Researcher: The site has a loop aspartate that sits between a cluster of other acids and a greasy patch. It belongs to the B5 domain of the probable phenylalanine--tRNA ligase beta subunit from Encephalitozoon cuniculi.

The target sequence is: MHNRSYVMGLGEINRSLGLDLSLSAAKSYMERMMHSVDTIDESTLRVRVHDIRSDVLHKCDLIEDIAIAHGFNNFRR

The starting helical minibinder is: SNEAVVSRLQAIVRPYRKNAGAKIQLRLLSRWKAAKARGTGSEKNRQRIDMLRWKIHLAPYLLPAEIREEFKEILKFLKPQ

Co-folded model of the target and the binder:
């Protein structure tokens, strides 16, 4: 079964990327990469992957999406 | 051809393969080539090719500064499927 919704912890995201993102920043980056994002609690997001994002197969692809969005945002500054 | 463009992009990035941003870009380019090799008959695979192309366009900012402009210049020739 292909999973189109992922529960992501802020700690998990920050450890994977070596960053110190706020929950709102992580949410914003996910949204910039076409995902629908709900805040479950103060440290947890639910990421819903739209069918058009057929390149997303695992949580690691979502971590990659945040890395890309973060790098793009910082370069433009 | 798009395949030739991607091969040229890979060549630009490959010397920097230990850099974290370059690793991301090389993975995107490799996945694009694999998806393209499967053909464009499947709508799901066409969507995957398009999404990988989109991410390749976003990710030049992750590359070492010394290759960023050359990469972007060549990327202009990577066309939609």
């Amino acid at each position: 079964m292909h999973n189109r919704s992922y529960v992501m912890g802020l700690g998990e995201i920050n450890r994977s990327l070596g960053l110190d993102l706020s929950l709102s920043a992580a949410k914003s980056y996910m949204e910039r990469m076409m995902h629908s994002v709900d805040t479950i609690d103060e440290s947890t997001l639910r990421v819903r992957v739209h069918d058009i994002r057929s390149d997303v197969l695992h949580k690691c692809d979502l971590i990659e999406d945040i890395a890309i969005a973060h790098g793009f945002n910082n370069f433009r500054r | 051809s798009n395949e030739a463009v991607v091969s040229r992009l890979q060549a630009i990035v490959r010397p920097y393969r230990k850099n974290a941003g370059a690793k991301i870009q090389l993975r995107l380019l490799s996945r694009w080539k694999a998806a393209k090799a499967r053909g464009t008959g499947s709508e799901k695979n066409r969507q995957r090719i398009d999404m990988l192309r989109w991410k390749i366009h976003l990710a030049p900012y992750l590359l070492p500064a010394e290759i960023r402009e050359e990469f972007k210049e060549i990327l202009k020739f990577l066309k939609p499927q």

Modeller: That is the target's Asp55. All structures and binding effects here come from computer prediction, not experiment.

Researcher: The first mutant has lysine in place of the binder's Arg31 and threonine in place of Arg48. Arg31 engages the target's Asp61 and Asp55 backbone, and Arg48 its Ser54 and Asp55. What happens?

Modeller: The pair is predicted to improve binding and becomes the baseline. Lys31 bridges the target's Asp61 and Glu64, Thr48 adds a hydrogen bond to the Ser54 side chain, and the binder's Gln47 now bonds to the loop's backbone. A closer fit to the loop may contribute, though neither mutation is isolated.

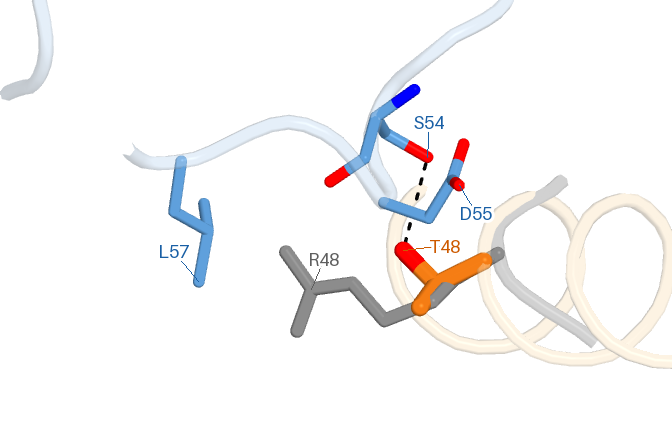
Threonine in place of Arg48 near target Ser54, Asp55 and Leu57, with the old side chain gray, the new one orange and the target blue. Only one of the repeated predictions is pictured each time, with dashes for its possible hydrogen bonds; the discussion ignores those that don't recur across predictions.

Researcher: What about alanine in place of Leu28 and Lys55, serine in place of Lys44, and glycine in place of Gln47? Leu28 touches the target's Glu64 and Ile68, Lys44 and Gln47 meet its loop, and Lys55 pairs with its Asp55, Glu64 and Asp65.

Modeller: They are predicted to impair binding greatly, leaving no reliable docking. Stripping both the lysine's salt bridges and the glutamine's hydrogen bonds probably removes too much.

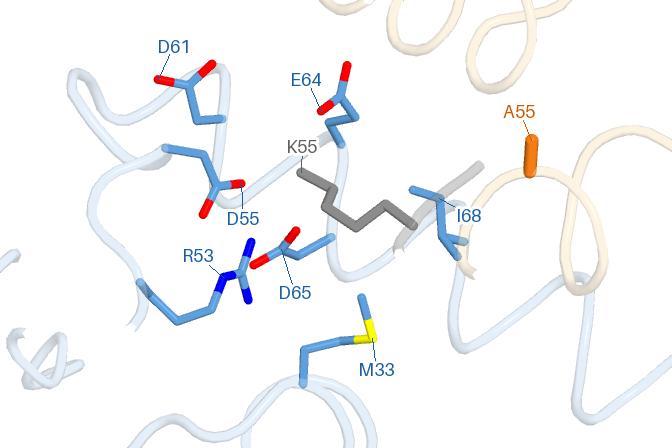
Alanine in place of Lys55, overlaid on the earlier pose, near target Asp55, Glu64 and Asp65.

Researcher: Suppose glutamate goes in place of Leu28, serine in place of Thr48, methionine in place of Leu58 and phenylalanine in place of Tyr61. Leu58 touches the target's Met33 and Ile68, and Tyr61 its Phe72 and Phe75.

Modeller: The set is predicted to impair binding severely, and the placement becomes uncertain. Three swaps are conservative, but Glu28 could be repelled by the target's Glu64.

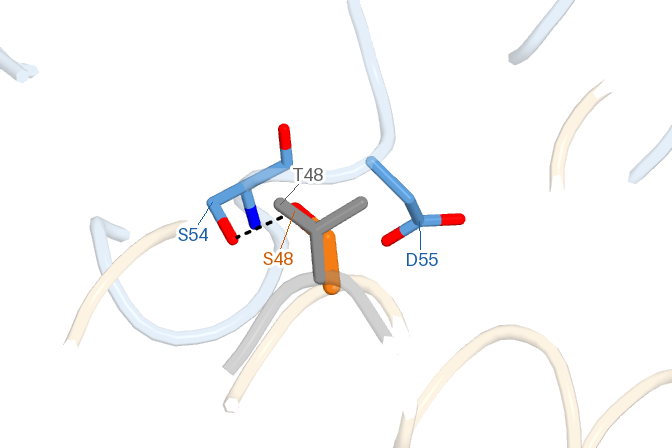
Serine in place of Thr48 beside target Ser54 and Asp55.

Researcher: And lysine in place of Arg27, proline in place of Lys55, and asparagine in place of Arg68? Arg27 pairs with the target's Glu64, Lys55 with its acid cluster, and Arg68 rests against its Phe75.

Modeller: These are expected to impair binding heavily, with no dependable complex. Proline removes the charge and may distort the binder's third helix.

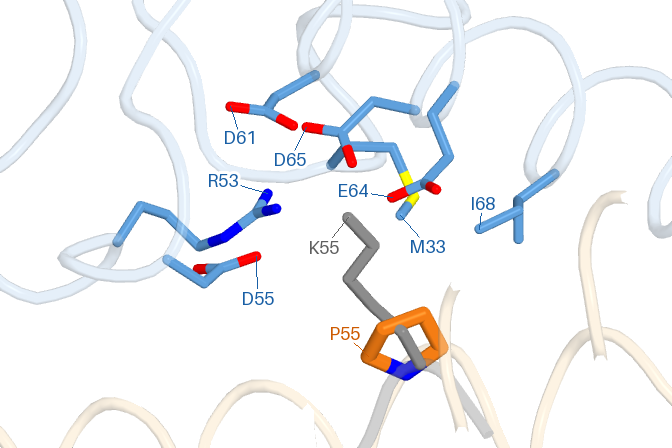
Proline in place of Lys55, overlaid on the earlier pose, near target Asp55, Glu64 and Asp65.

Researcher: Take tyrosine in place of Met51, which lies along the target's Ile52, Arg53 and Asp55, with isoleucine in place of Leu58.

Modeller: The prediction is that they impair binding sharply, and no clear pose emerges. Shape may matter, since tyrosine is bulkier and isoleucine branches closer to the backbone.

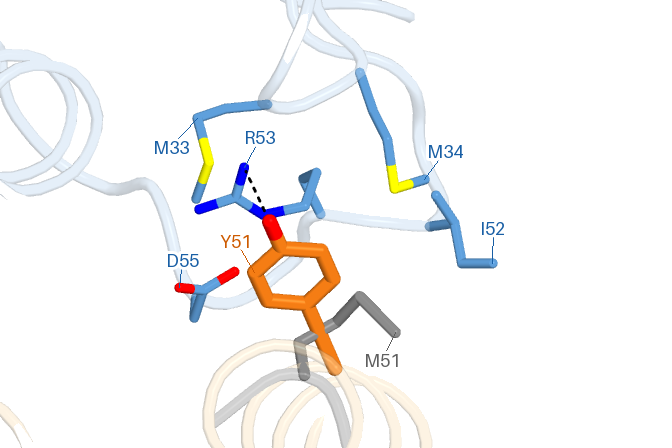
Tyrosine in place of Met51 near target Ile52, Arg53 and Asp55.

Researcher: How about glutamate in place of Arg27, serine in place of Lys55, and tyrosine in place of Leu58? That covers two acid-binding residues and a hydrophobic one.

Modeller: This mutant is predicted to impair binding drastically and has no settled position. It takes positive charge away from the target's acids and adds a negative one, which probably repels them.

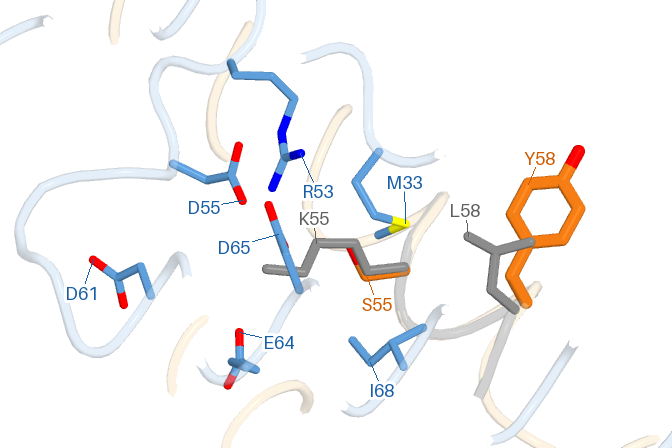
Serine in place of Lys55 and tyrosine in place of Leu58, overlaid on the earlier pose, near target Met33, Glu64 and Ile68.

Researcher: What does methionine do in place of both Lys31, partner to the target's Asp61 and Glu64, and Arg68, beside its Phe75?

Modeller: It is predicted to impair binding, though the binder stays docked. Met68 still meets Phe75, whereas Met31 only grazes the target's Asp55. The lost salt bridges are the likelier cause.

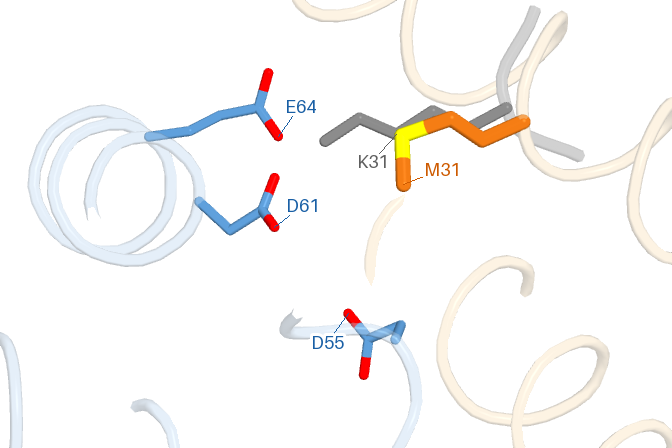
Methionine in place of Lys31 near target Asp55, Asp61 and Glu64.

Researcher: Consider lysine in place of Arg27 and Leu52, with isoleucine in place of Lys31. Leu52 leans against the target's Asp55, and the other two form salt bridges.

Modeller: Together they are predicted to impair binding badly, with no trustworthy arrangement. Isoleucine cannot pair with acids, and a lysine at 52 apparently does not compensate.

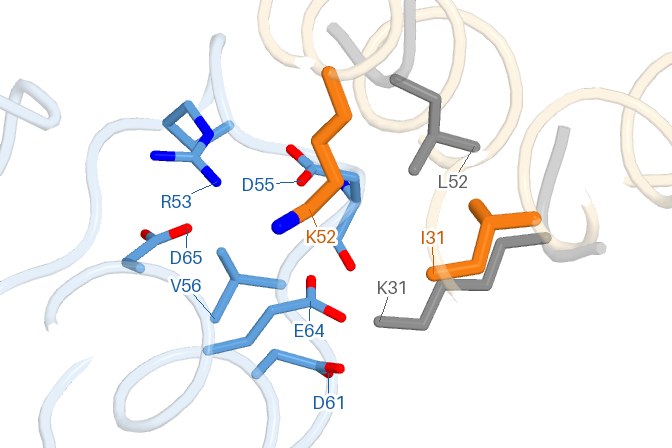
Lysine in place of Leu52 and isoleucine in place of Lys31, overlaid on the earlier pose, near target Asp55, Asp61 and Glu64.

Researcher: What of aspartate in place of Ser7, lysine in place of Glu43, and arginine in place of Glu70? None has a lasting hold on the target.

Modeller: The trio is predicted to improve binding and becomes the baseline. The new residues also stay clear, and the binder's Leu62 loses touch with the target's Gly71. Contacts do not explain the gain.

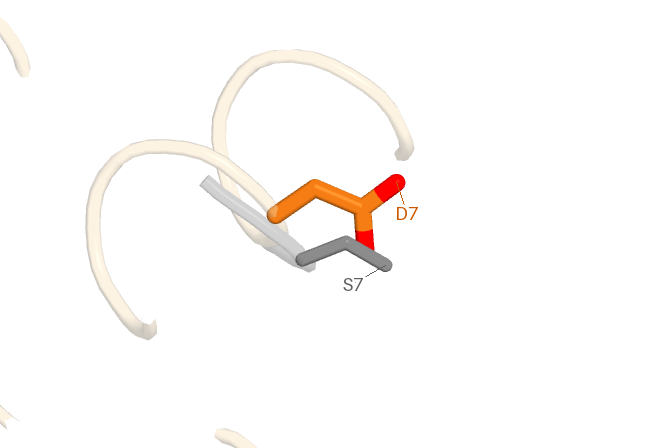
Aspartate in place of Ser7, with no target residue close enough to draw.

Researcher: Now arginine in place of Ala11 and Trp54, and tyrosine in place of Leu52. Ala11 is off the interface, while Trp54 covers the target's Met33, Met34 and Arg53.

Modeller: They are predicted to impair binding strongly, and docking becomes unreliable. Arginine probably makes a poor substitute for a broad ring against methionines, especially beside another positive charge.

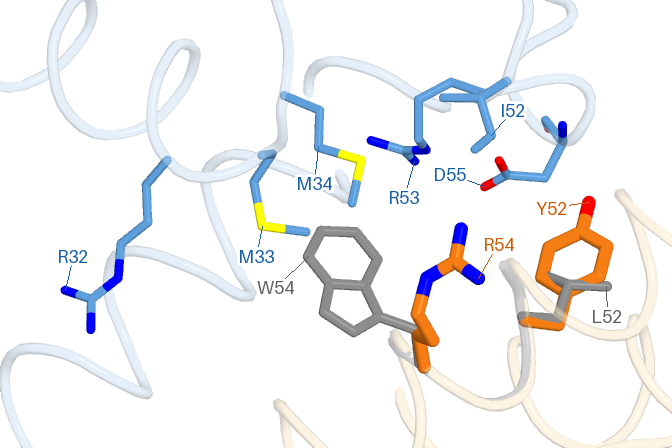
Arginine in place of Trp54 and tyrosine in place of Leu52, overlaid on the earlier pose, near target Met33, Met34, Arg53 and Asp55.

Researcher: And arginine in place of Leu52, glutamate in place of Trp54, phenylalanine in place of Tyr61, and tyrosine in place of Leu62? All four make close contacts, Leu62 with the target's Ile68.

Modeller: The combination is expected to impair binding severely, without a credible pose. Glutamate might complement the target's Arg53, but would leave its methionines poorly covered.

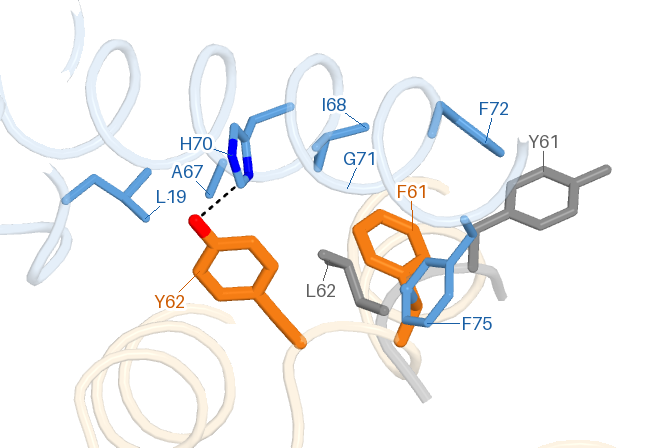
Phenylalanine in place of Tyr61 and tyrosine in place of Leu62 near target Ile68, Phe72 and Phe75.

Researcher: What about methionine in place of Lys72 and alanine in place of Ile74, neither steadily touching the target?

Modeller: Predicted binding is essentially unchanged, so the baseline stays. Both remain out of contact, which may explain the tolerance, and the binder's Lys44 gains a backbone hydrogen bond to the target's Ser54.

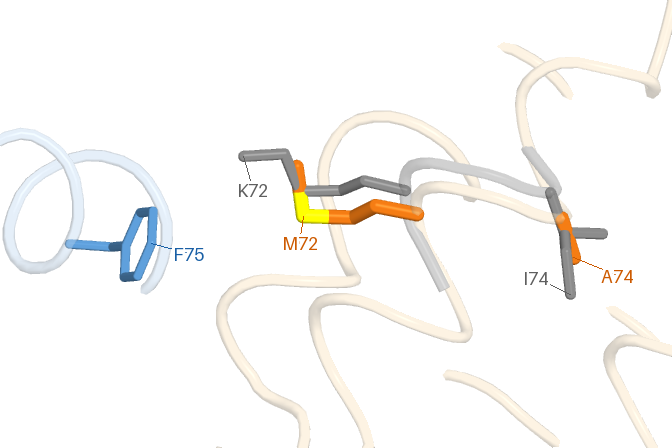
Methionine in place of Lys72 and alanine in place of Ile74, with target Phe75.

Researcher: Suppose tyrosine goes in place of Arg27, arginine in place of Leu28, and serine in place of Lys44. Arg27 here bridges the target's Asp61 and Glu64, Leu28 meets its Glu64 and Ile68, and Lys44 its Ser54.

Modeller: That is predicted to impair binding greatly, leaving the pose unresolved. Moving the positive charge one position along may aim it poorly, and it costs a hydrophobic contact.

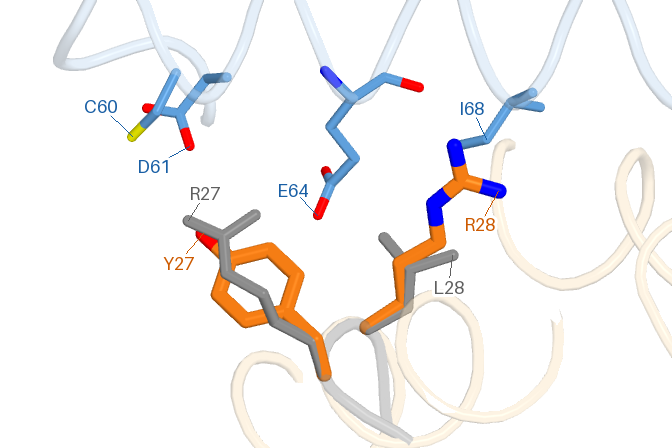
Tyrosine in place of Arg27 and arginine in place of Leu28, overlaid on the earlier pose, near target Asp61, Glu64 and Ile68.

Researcher: Take leucine in place of Trp54, arginine in place of Lys55, phenylalanine in place of Tyr61, and tyrosine in place of Leu62, spanning the target's methionines, acids and phenylalanines.

Modeller: Despite preserving charge, they are predicted to impair binding heavily, with no convincing complex. Leucine covers less surface and arginine has a bulkier tip, so fit may be the problem.

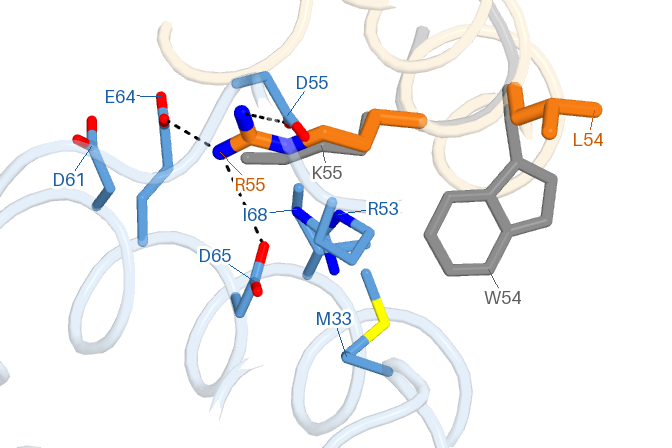
Arginine in place of Lys55 and leucine in place of Trp54 near target Met33, Arg53 and Asp55.

Researcher: How about glutamate in place of Ala11 and Lys44, alanine in place of Gln25, and valine in place of Pro60? Only Lys44 touches the target, at Ser54.

Modeller: This set is predicted to improve binding and becomes the baseline. Glu44 hydrogen-bonds through its backbone to Ser54, and the binder's Leu62 regains the target's Gly71. Removing proline might steady the third helix, but no single mutation can be credited.

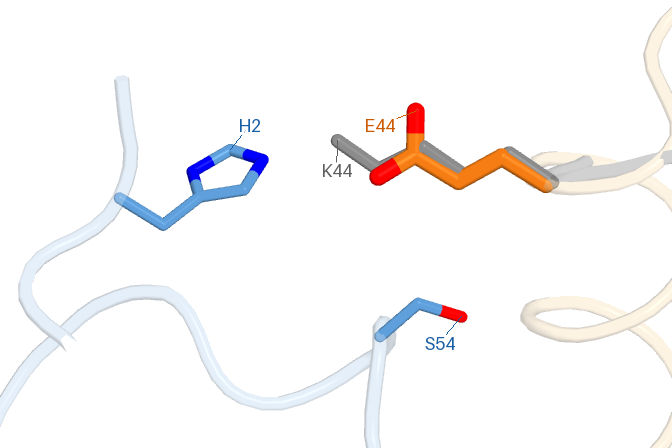
Glutamate in place of Lys44 near target His2 and Ser54.

Researcher: And methionine in place of Leu28, aspartate in place of Glu44, and alanine in place of Leu58? They meet the target at Glu64, at Ser54, and at Met33 and Ile68, respectively.

Modeller: They are predicted to impair binding sharply. Met28 and Asp44 keep their contacts, but Ala58 hardly reaches Ile68, and both it and the binder's Lys55 lose Met33. A gap in the hydrophobic packing is the likeliest cause.

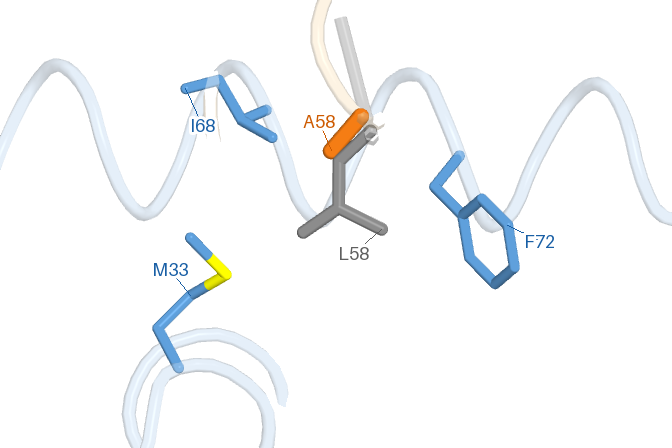
Alanine in place of Leu58 near target Met33, Ile68 and Phe72.

Researcher: Which design comes out best?

Modeller: The one carrying Asp7, Glu11, Ala25, Lys31, Lys43, Glu44, Thr48, Val60 and Arg70. It is predicted to bind far better than the start, with a confidently modelled interface.

Its sequence is: SNEAVVDRLQEIVRPYRKNAGAKIALRLLSKWKAAKARGTGSKENRQTIDMLRWKIHLAVYLLPAEIRERFKEILKFLKPQ

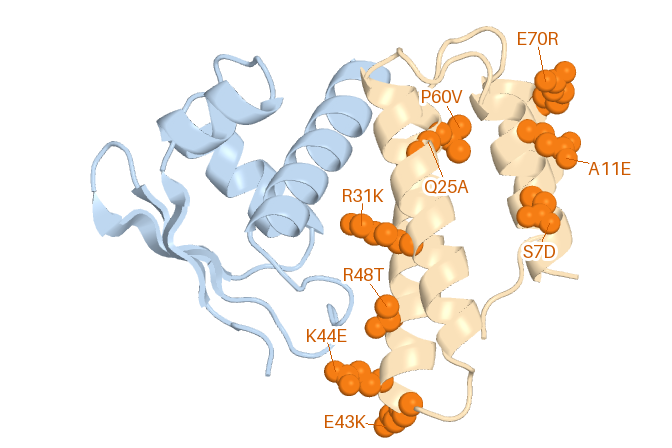
The final complex, with the target pale blue, the binder pale orange and side chains that differ from the start as orange spheres.

Researcher: So what does this target want?

Modeller: The predictions favor positive binder residues, Arg27, Lys31 and Lys55, facing the target's Asp55, Asp61, Glu64 and Asp65. Along its loop from Asp51 to Asp55, they favor hydrogen bonds from the binder's Gln47, Thr48 and residue 44's backbone, with Met51 and Leu52 fitted alongside. The binder's Trp54, Leu58, Tyr61 and Leu62 supply hydrophobic cover for the target's Met33, Met34, Ile68, Phe72 and Phe75.

They disfavor removing those positive charges, placing acids against the acid cluster, and shrinking or reshaping the central hydrophobic residues. Because the mutations come in groups, each position's role remains an inference.